# Mutating a minibinder against FliW

The target is the flagellar assembly factor FliW from Paenibacillaceae.

Target sequence: MKVDTIAWGSFEITEDQITVFEQGLPGFETLRKFTIIPINDELPFLIMQSLEQREISFLVAEPFLFYPDYEWDLPEAVQQELQIKGESDVAVFAIITTSHEAAASTINLLAPIVLNRSGRLGKQHILHDSQYTSRHPLLRLSAEPGLAE

Starting binder: PDEILQRIEQAFRDLGFDPDNVSPDERDELAEHLGISNPDQFMYLLETFLIIYEWAKRNGLYPQ

Folding the sequences together gives this model.
């Protein structure tokens, strides 16, 4: 199927690339159908594009590639809501807030996007009791394992 | 999606601008060169390009 977007032009997806967010996203509760596609297979960045409003697009990434120690427990209730049956079903993305200065861009580790790949269901899950914030630096000074910045 | 970012990269080369140091006036020239009149669309695409450019540089990689 063809997807027309304001920012990214037109591209093709298959129906199995449509993810349903039954509660939408915070701030976009009426937008329930999204596609999440890589910008380029060599890059860790993806586009989360609304299929219901052409102008609504988010830049996302797999947060583990930027913060290797990023971890949290997915509550049983959320697993049931998303019909998750095993760890291999789970995909995690985080929304990037862009900036005029790339070094000032941030990644929202407080509210990851959690998907069931096989069930094509998704949710923006808020980590209420974590020390993560909505504005972690995306681009750190060092990508070396074990170095803190 | 990758094609639009490649157009932005080419625009930087065509105009001789440095992605590491882009002034507001240079942003306006990039938008004109690319033919993108919607300022929200342009800024979103430019900021995305700059993030990818900086990430690739820090990781010894360049986007195609």
């Amino acid at each position: 199927m063809k997807v027309d977007t304001i920012a990214w032009g037109s591209f093709e997806i298959t129906e199995d690339q449509i993810t349903v967010f039954e509660q939408g996203l915070p701030g976009f509760e009426t937008l329930r159908k999204f596609t999440i596609i890589p910008i380029n297979d060599e890059l860790p960045f993806l586009i989360m594009q609304s299929l219901e409003q052409r102008e609504i697009s988010f830049l996302v990434a797999e947060p583990f590639l930027f913060y290797p120690d990023y971890e949290w427990d997915l509550p049983e209730a959320v697993q049931q809501e998303l019909q998750i049956k095993g760890e291999s079903d789970v995909a995690v993305f985080a929304i990037i807030t862009t900036s005029h200065e790339a070094a000032a861009s941030t990644i929202n580790l407080l509210a990851p996007i959690v998907l069931n790949r096989s069930g094509r269901l998704g949710k923006q899950h808020i980590l209420h009791d974590s020390q993560y914030t909505s504005r972690h630096p995306l681009l750190r000074l060092s990508a070396e394992p074990g170095l803190a910045e | 999606p990758d094609e639009i970012l490649q157009r932005i990269e080419q625009a930087f080369r065509d105009l001789g601008f440095d992605p590491d140091n882009v002034s507001p006036d240079e942003r306006d020239e990039l938008a004109e060169h690319l033919g993108i009149s919607n300022p929200d669309q342009f800024m979103y695409l430019l900021e995305t390009f700059l993030i990818i450019y900086e990430w690739a540089k820090r990781n010894g990689l360049y986007p195609q």

All structures and binding effects described here were computed, and none were measured.

## R27N, E47R, I52Y and R58F

Together, R27N, E47R, I52Y and R58F had a strongly unfavorable predicted effect on binding. In the starting binder, R27 on helix 2 rested against the target's H100. On helix 3, E47 hydrogen-bonded to the target's T98 and H100 backbone, I52 lay against its L43 and F45, and R58 bonded to its backbone at L139 and R140.

The variant could not be placed reliably on the target, so no single mutation could be blamed. The starting binder remained the template, the best design so far and the basis for the next variant.

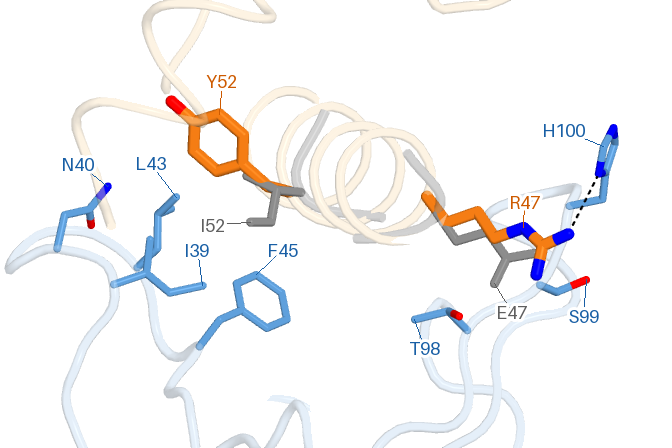
E47R and I52Y, with old side chains in gray, new ones in orange and target residues, including L43, F45, T98 and H100, in blue. Only one of the repeated predictions is pictured each time, with dashes for its possible hydrogen bonds; the text goes by what most predictions agree on, which may be fewer bonds.

## Q41R

The Q41R form of the binder was predicted to grip the target about as tightly as the template. Q41, on helix 3, hydrogen-bonded to the backbone of the target's I6, and arginine reached the A7 backbone as well. However, the binder's Y44 lost its bond to the target's S57, so gains and losses may have canceled. The template stayed unchanged.

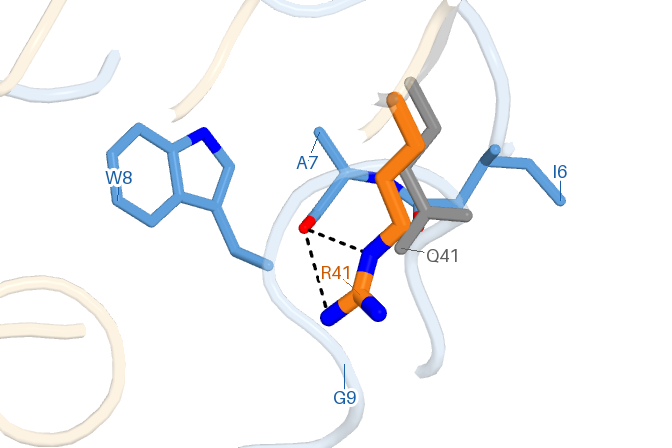
Q41R beside target residues I6, A7, W8 and G9.

## P1M and R58K

The variant with P1M and R58K also showed roughly unchanged predicted affinity. At the binder's N-terminus, methionine kept proline's contacts with the target's W8, F11 and I47 and added I37. On helix 3, lysine gave up arginine's backbone hydrogen bonds and only grazed the target's L139 and L141. The effects could have offset each other, or both could have been small. Neither mutation was kept.

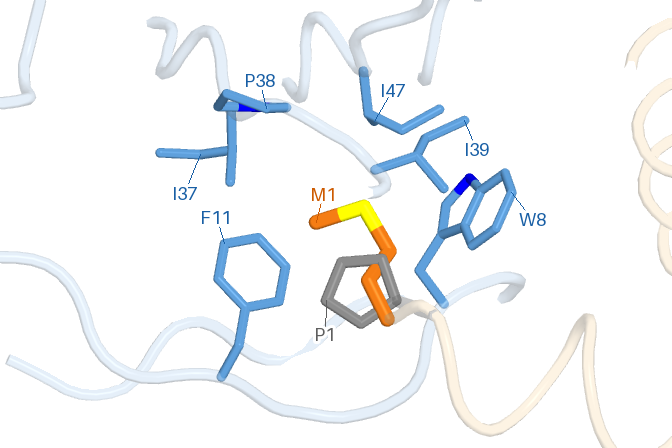
P1M near target residues W8, F11, I37 and I47.

## P1A, D2N, M43R and Y44F

The computed effect of P1A, D2N, M43R and Y44F on binding was favorable. At the N-terminus, alanine retained only the contact with the target's W8, while N2 bonded to the target's N40 as D2 had. On helix 3, R43 made no lasting contact where methionine had brushed the target's H100.

Y44F removed a hydroxyl, along with hydrogen bonds to the target's S57 and L59 backbone, leaving the ring against A7, W8 and L59. A plain aromatic ring may suit that largely nonpolar surface, though this variant could not separate the mutations. All four entered the template.

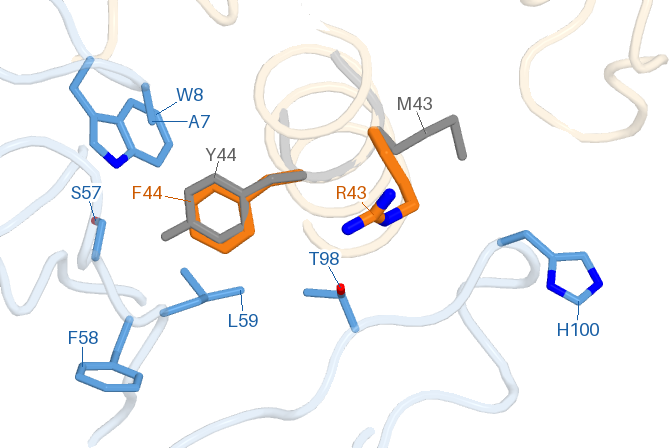
Y44F and M43R, with target residues including A7, W8, S57, L59 and H100.

## I51K and E54D

With I51K and E54D, the binder was predicted to hold the target far less tightly. On helix 3, I51 had nestled among the target's F45, T98, A102 and S105, while E54 lay against its A102 and L139. No dependable bound structure emerged for the variant. Burying lysine's charge beside a phenylalanine would plausibly be costly, but the shorter aspartate may also have contributed. Both were dropped.

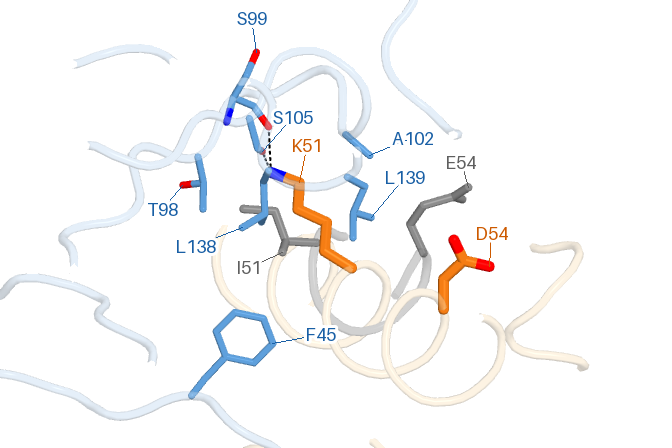
I51K and E54D, with target residues including F45, T98, A102 and L139.

## F44P and T48L

Combining F44P and T48L, both on helix 3, brought a large loss in predicted affinity. Proline no longer reached the target's L59, while leucine kept threonine's contacts with W8 and L59 and added I39. Meanwhile, the binder's A1, I4 and L5 all came away from the target's W8. Proline may have distorted the helix, or the bulkier leucine may have displaced the N-terminal segment. The template was retained.

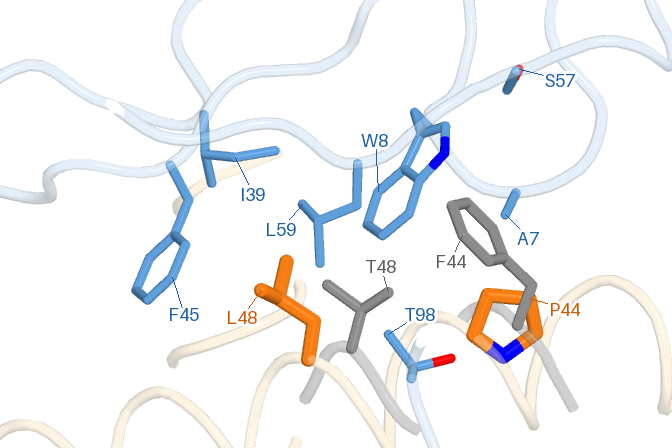
F44P and T48L near target residues A7, W8, I39 and L59.

## N2F

The predicted effect of N2F was favorable. Asparagine, in the binder's N-terminal loop, had hydrogen-bonded to the target's N40. Phenylalanine instead settled among the target's W8, F11, I37, I39 and I47, although the binder's A1 lost touch with W8. Covering this hydrophobic patch was probably worth more than the polar contact, for which water can compete. N2F joined the template.

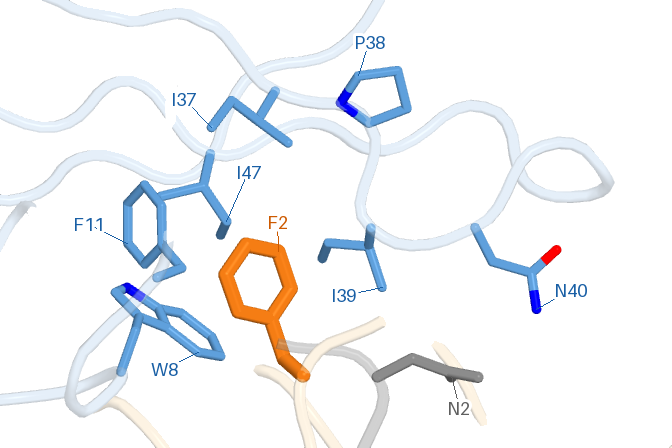
N2F with target residues including W8, F11, I37, I39, N40 and I47.

## H33K and Q41R

The binder carrying H33K and Q41R was modeled as gripping the target more tightly. Position 33, on helix 2, had no persistent target contact with either residue. R41 again extended glutamine's hydrogen bonding from the target's I6 backbone to that of A7, a natural role for a side chain rich in donors.

Q41R alone had been about neutral in the starting binder, so the gain could reflect its new surroundings, an indirect effect of K33, or both. Both mutations were carried forward.

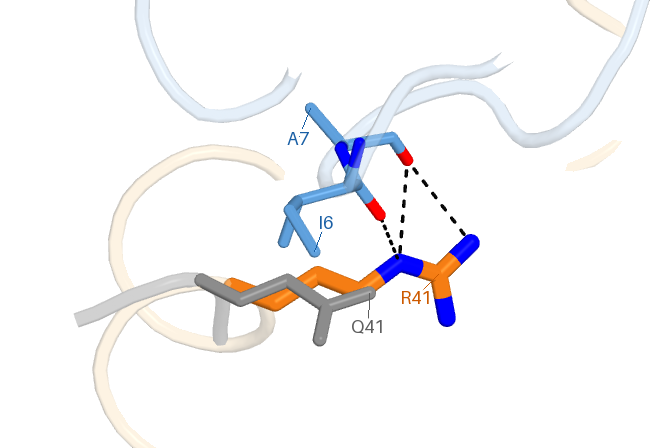
Q41R alongside target residues I6 and A7.

## E47P

Variant E47P suffered a steep drop in predicted affinity. Proline still sat against the target's T98, S99 and H100, but glutamate's hydrogen bonds to T98 and the H100 backbone were gone. Proline also lacks the backbone NH needed within a helix, so it may have strained helix 3. New contacts from the binder's L46 and L50 to the target's H100 did not compensate, and E47 stayed.

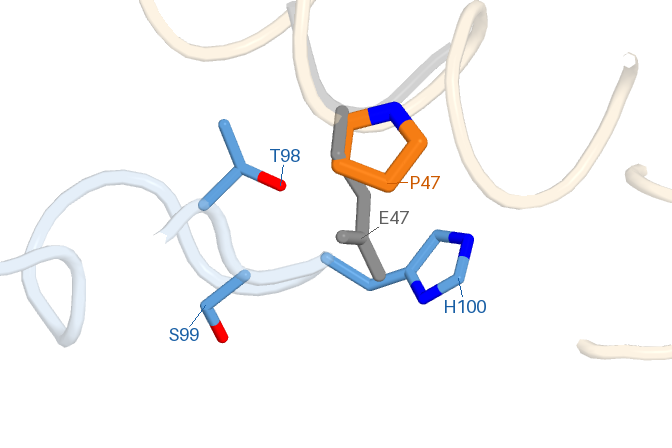
E47P beside target residues T98, S99 and H100.

## R43M and E47N

R43M with E47N was computed to be unfavorable for binding. Methionine restored a glancing contact with the target's H100. Asparagine kept the bond to the H100 backbone but lost the one to T98. Glutamate's reach and charge may fit this polar loop better, although reverting position 43 could also have mattered. The variant was set aside.

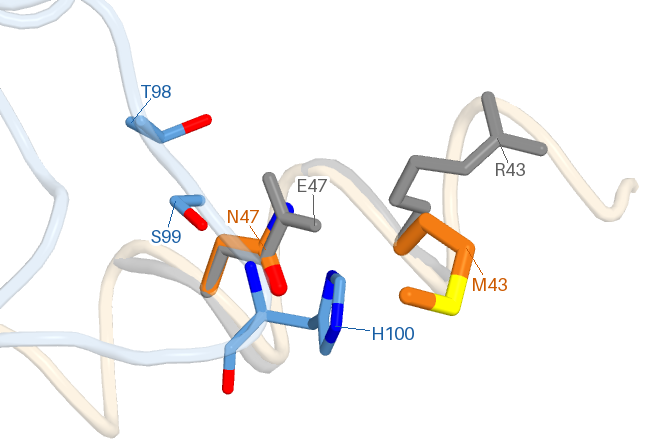
E47N and R43M near target residues T98, S99 and H100.

## L5I, R43Q, E47M and E54P

The form bearing L5I, R43Q, E47M and E54P was predicted to bind much more weakly. On helix 1, isoleucine kept leucine's contact with the target's W8 but lost I39. Q43 gained contact with the target's H100, and M47 spread along T98 to A102 without glutamate's hydrogen bonds.

P54 lost hold of the target's A102 and L139, and the binder's nearby I51 and W55 shed contacts too. That would fit a proline disturbing helix 3, but the cause was not isolated. None of these mutations was kept.

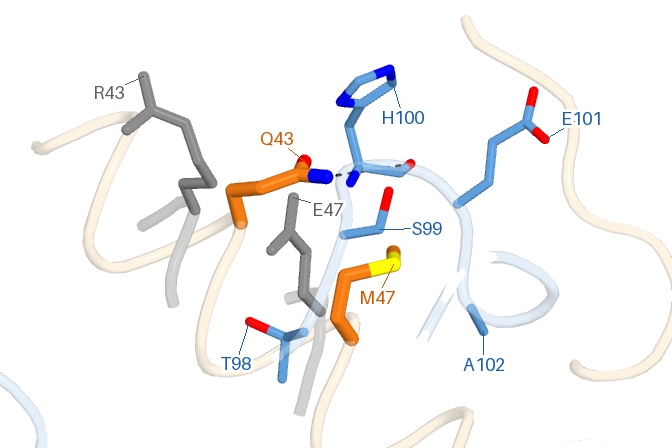
E47M and R43Q along the target's T98 to A102 segment.

## L5K and L61F

Pairing L5K with L61F produced a large predicted affinity loss. L5 had lain against the target's W8 and I39, whereas lysine only skimmed I39 and L43. In the binder's C-terminal loop, position 61 barely reached the target's E42 with either side chain. Replacing a hydrophobic contact with a charge at position 5 seemed the likelier cause, though it was not tested alone. The template stood.

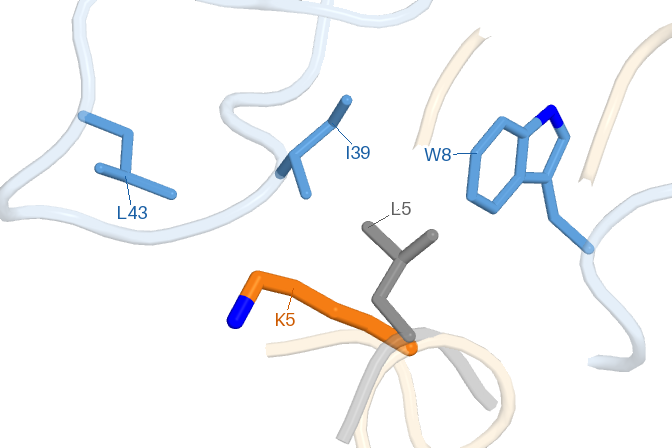
L5K near target residues W8, I39 and L43.

## L45D

L45D had a strongly unfavorable modeled effect on binding. The binder's L45, on helix 3, had leaned on the target's W8, while aspartate made only marginal contact with A7 and W8. The binder's F2 and L5 also lost the target's I37 and I39, respectively. A short, charged side chain is a poor cover for tryptophan, and it apparently loosened the surrounding cluster. Leucine was retained.

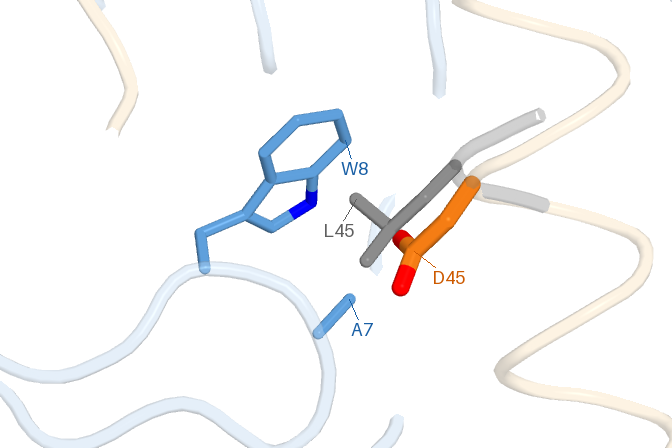
L45D beside target residues A7 and W8.

## L5Y

The L5Y binder was expected to grip the target less tightly. Tyrosine on helix 1 kept the contact with the target's I39 but lost W8, and smaller gains and losses rippled across the interface. Like isoleucine and lysine before it, tyrosine failed to bridge W8 and I39, suggesting that leucine's shape mattered along with its hydrophobicity. L5 stayed.

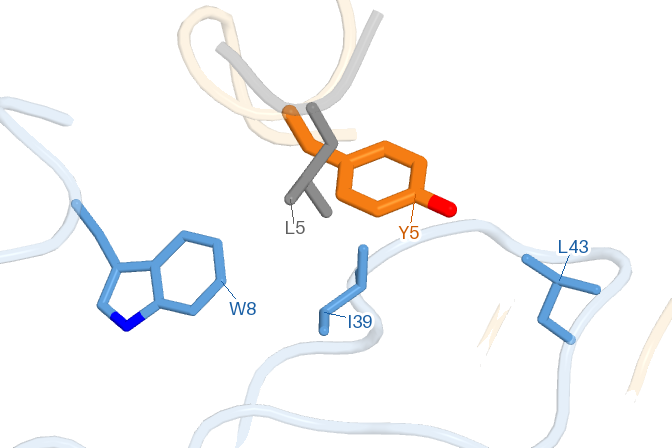
L5Y with target residues W8, I39 and L43.

## L45R

Variant L45R showed a sharp fall in predicted affinity. Arginine still touched the target's W8 and formed a hydrogen bond to the A7 backbone, but the binder's R41 lost its own bond there. The new bond therefore only replaced an existing one. With aspartate also faring badly, position 45 appeared to need a nonpolar side chain, and the template kept leucine.

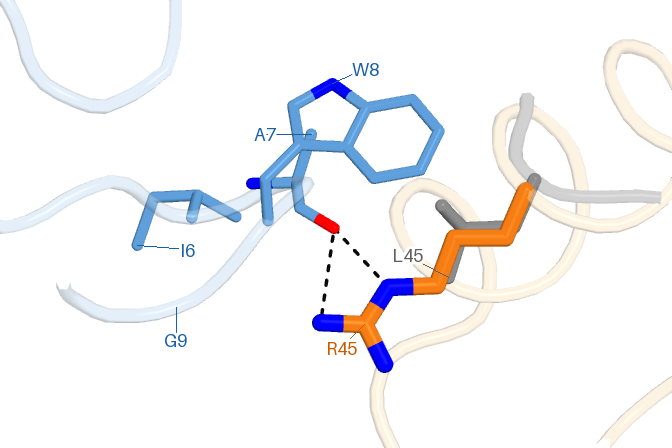
L45R beside target residues I6, A7, W8 and G9.

## F44Y

The predicted effect of F44Y on binding was unfavorable. Restoring tyrosine on helix 3 brought back hydrogen bonds to the target's S57 and L59 backbone, but the ring no longer lay against L59. Those bonds may not have repaid the cost of stripping water from the hydroxyl. This single change supported the idea that Y44F had contributed to the earlier four-mutation gain, and F44 remained.

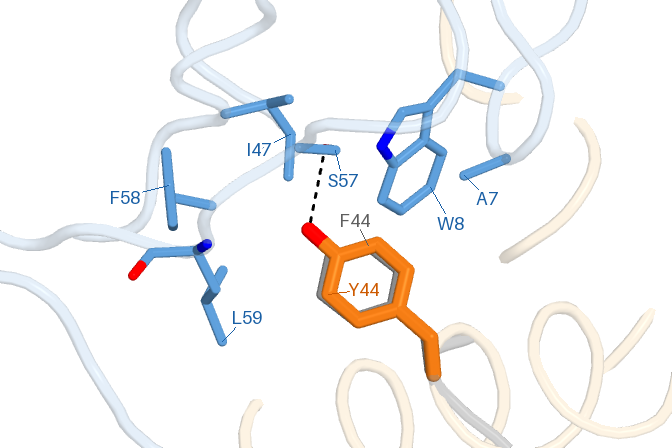
F44Y with target residues including A7, W8, S57 and L59.

## F2W

In its F2W form, the binder was predicted to hold the target less firmly. Phenylalanine in the N-terminal loop had touched the target's W8, I37, I39 and I47. Tryptophan left that patch and lay against N40 and L43 instead, probably because its larger ring system did not fit. The template kept F2.

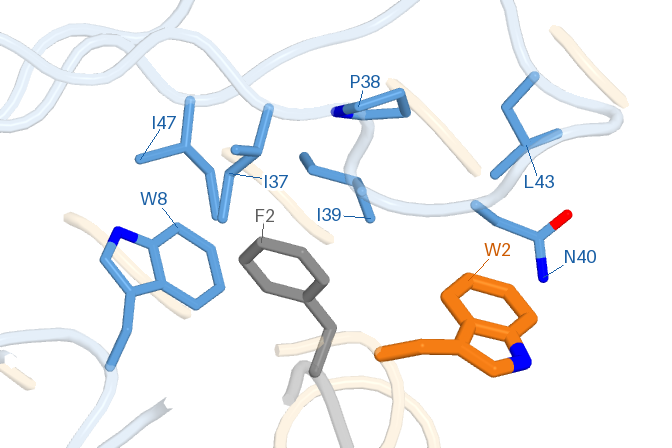
F2W with target residues including W8, I37, I39, N40, L43 and I47.

## R41K and R43K

The variant with R41K and R43K lost predicted affinity. K41 still rested against the target's I6 and A7 but made none of arginine's backbone hydrogen bonds. Position 43 had no stable target contact before or after. Since both swaps preserved charge, arginine's hydrogen-bonding geometry at position 41 was the more likely missing feature, though an effect at 43 could not be excluded. Neither was adopted.

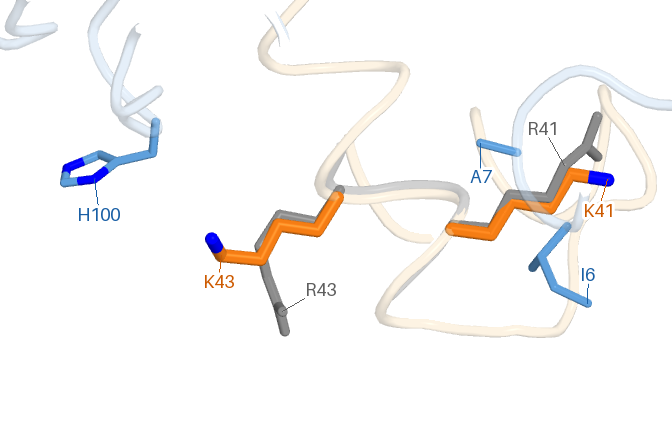
R41K and R43K, with target residues I6, A7 and H100.

## The resulting binder

The best design was the template established by H33K and Q41R. Relative to the start, it carried P1A, D2F, H33K, Q41R, M43R and Y44F. It was predicted to bind far better than the starting binder, with a confidently modeled interface.

Final binder: AFEILQRIEQAFRDLGFDPDNVSPDERDELAEKLGISNPDRFRFLLETFLIIYEWAKRNGLYPQ

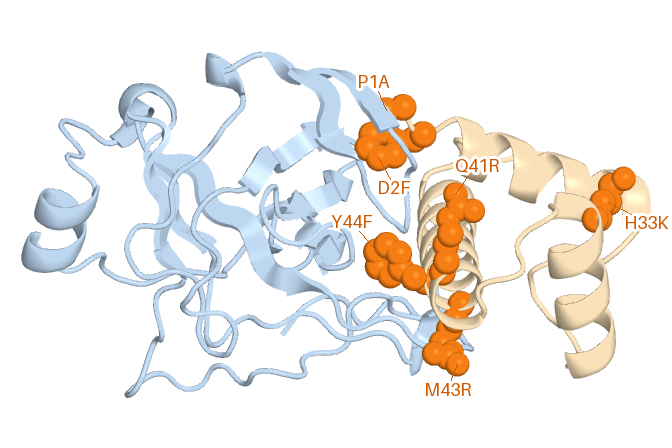
The final complex, with the target in pale blue, the binder in pale orange and side chains that differ from the start as orange spheres.

## What FliW wants from a binder

The predictions favored a closely fitted hydrophobic cluster around the target's W8. That meant phenylalanine at binder position 2 for the I37, I39 and I47 patch, leucine at 5 and 45 against W8, and phenylalanine at 44 against A7, W8 and L59. Farther along helix 3, the binder's I51, I52 and W55 covered the target's F45 and its neighbors, though their individual contributions were never isolated.

Among polar residues, the predictions favored glutamate at binder position 47, bonding to the target's T98 and H100 backbone. More tentatively, they favored arginine at 41, bonding to the I6 and A7 backbone. The binder's E54 and R58 lay against the target's L139, but the evidence for needing those exact residues was weaker.

The computed results argued against charges at hydrophobic binder positions, most clearly 45, against larger aromatics at 2 and 5, and against proline in helix 3. Extra hydrogen bonds were no guarantee of improvement: at positions 2, 44 and 45, a well-fitting nonpolar side chain was predicted to bind better than one that formed them.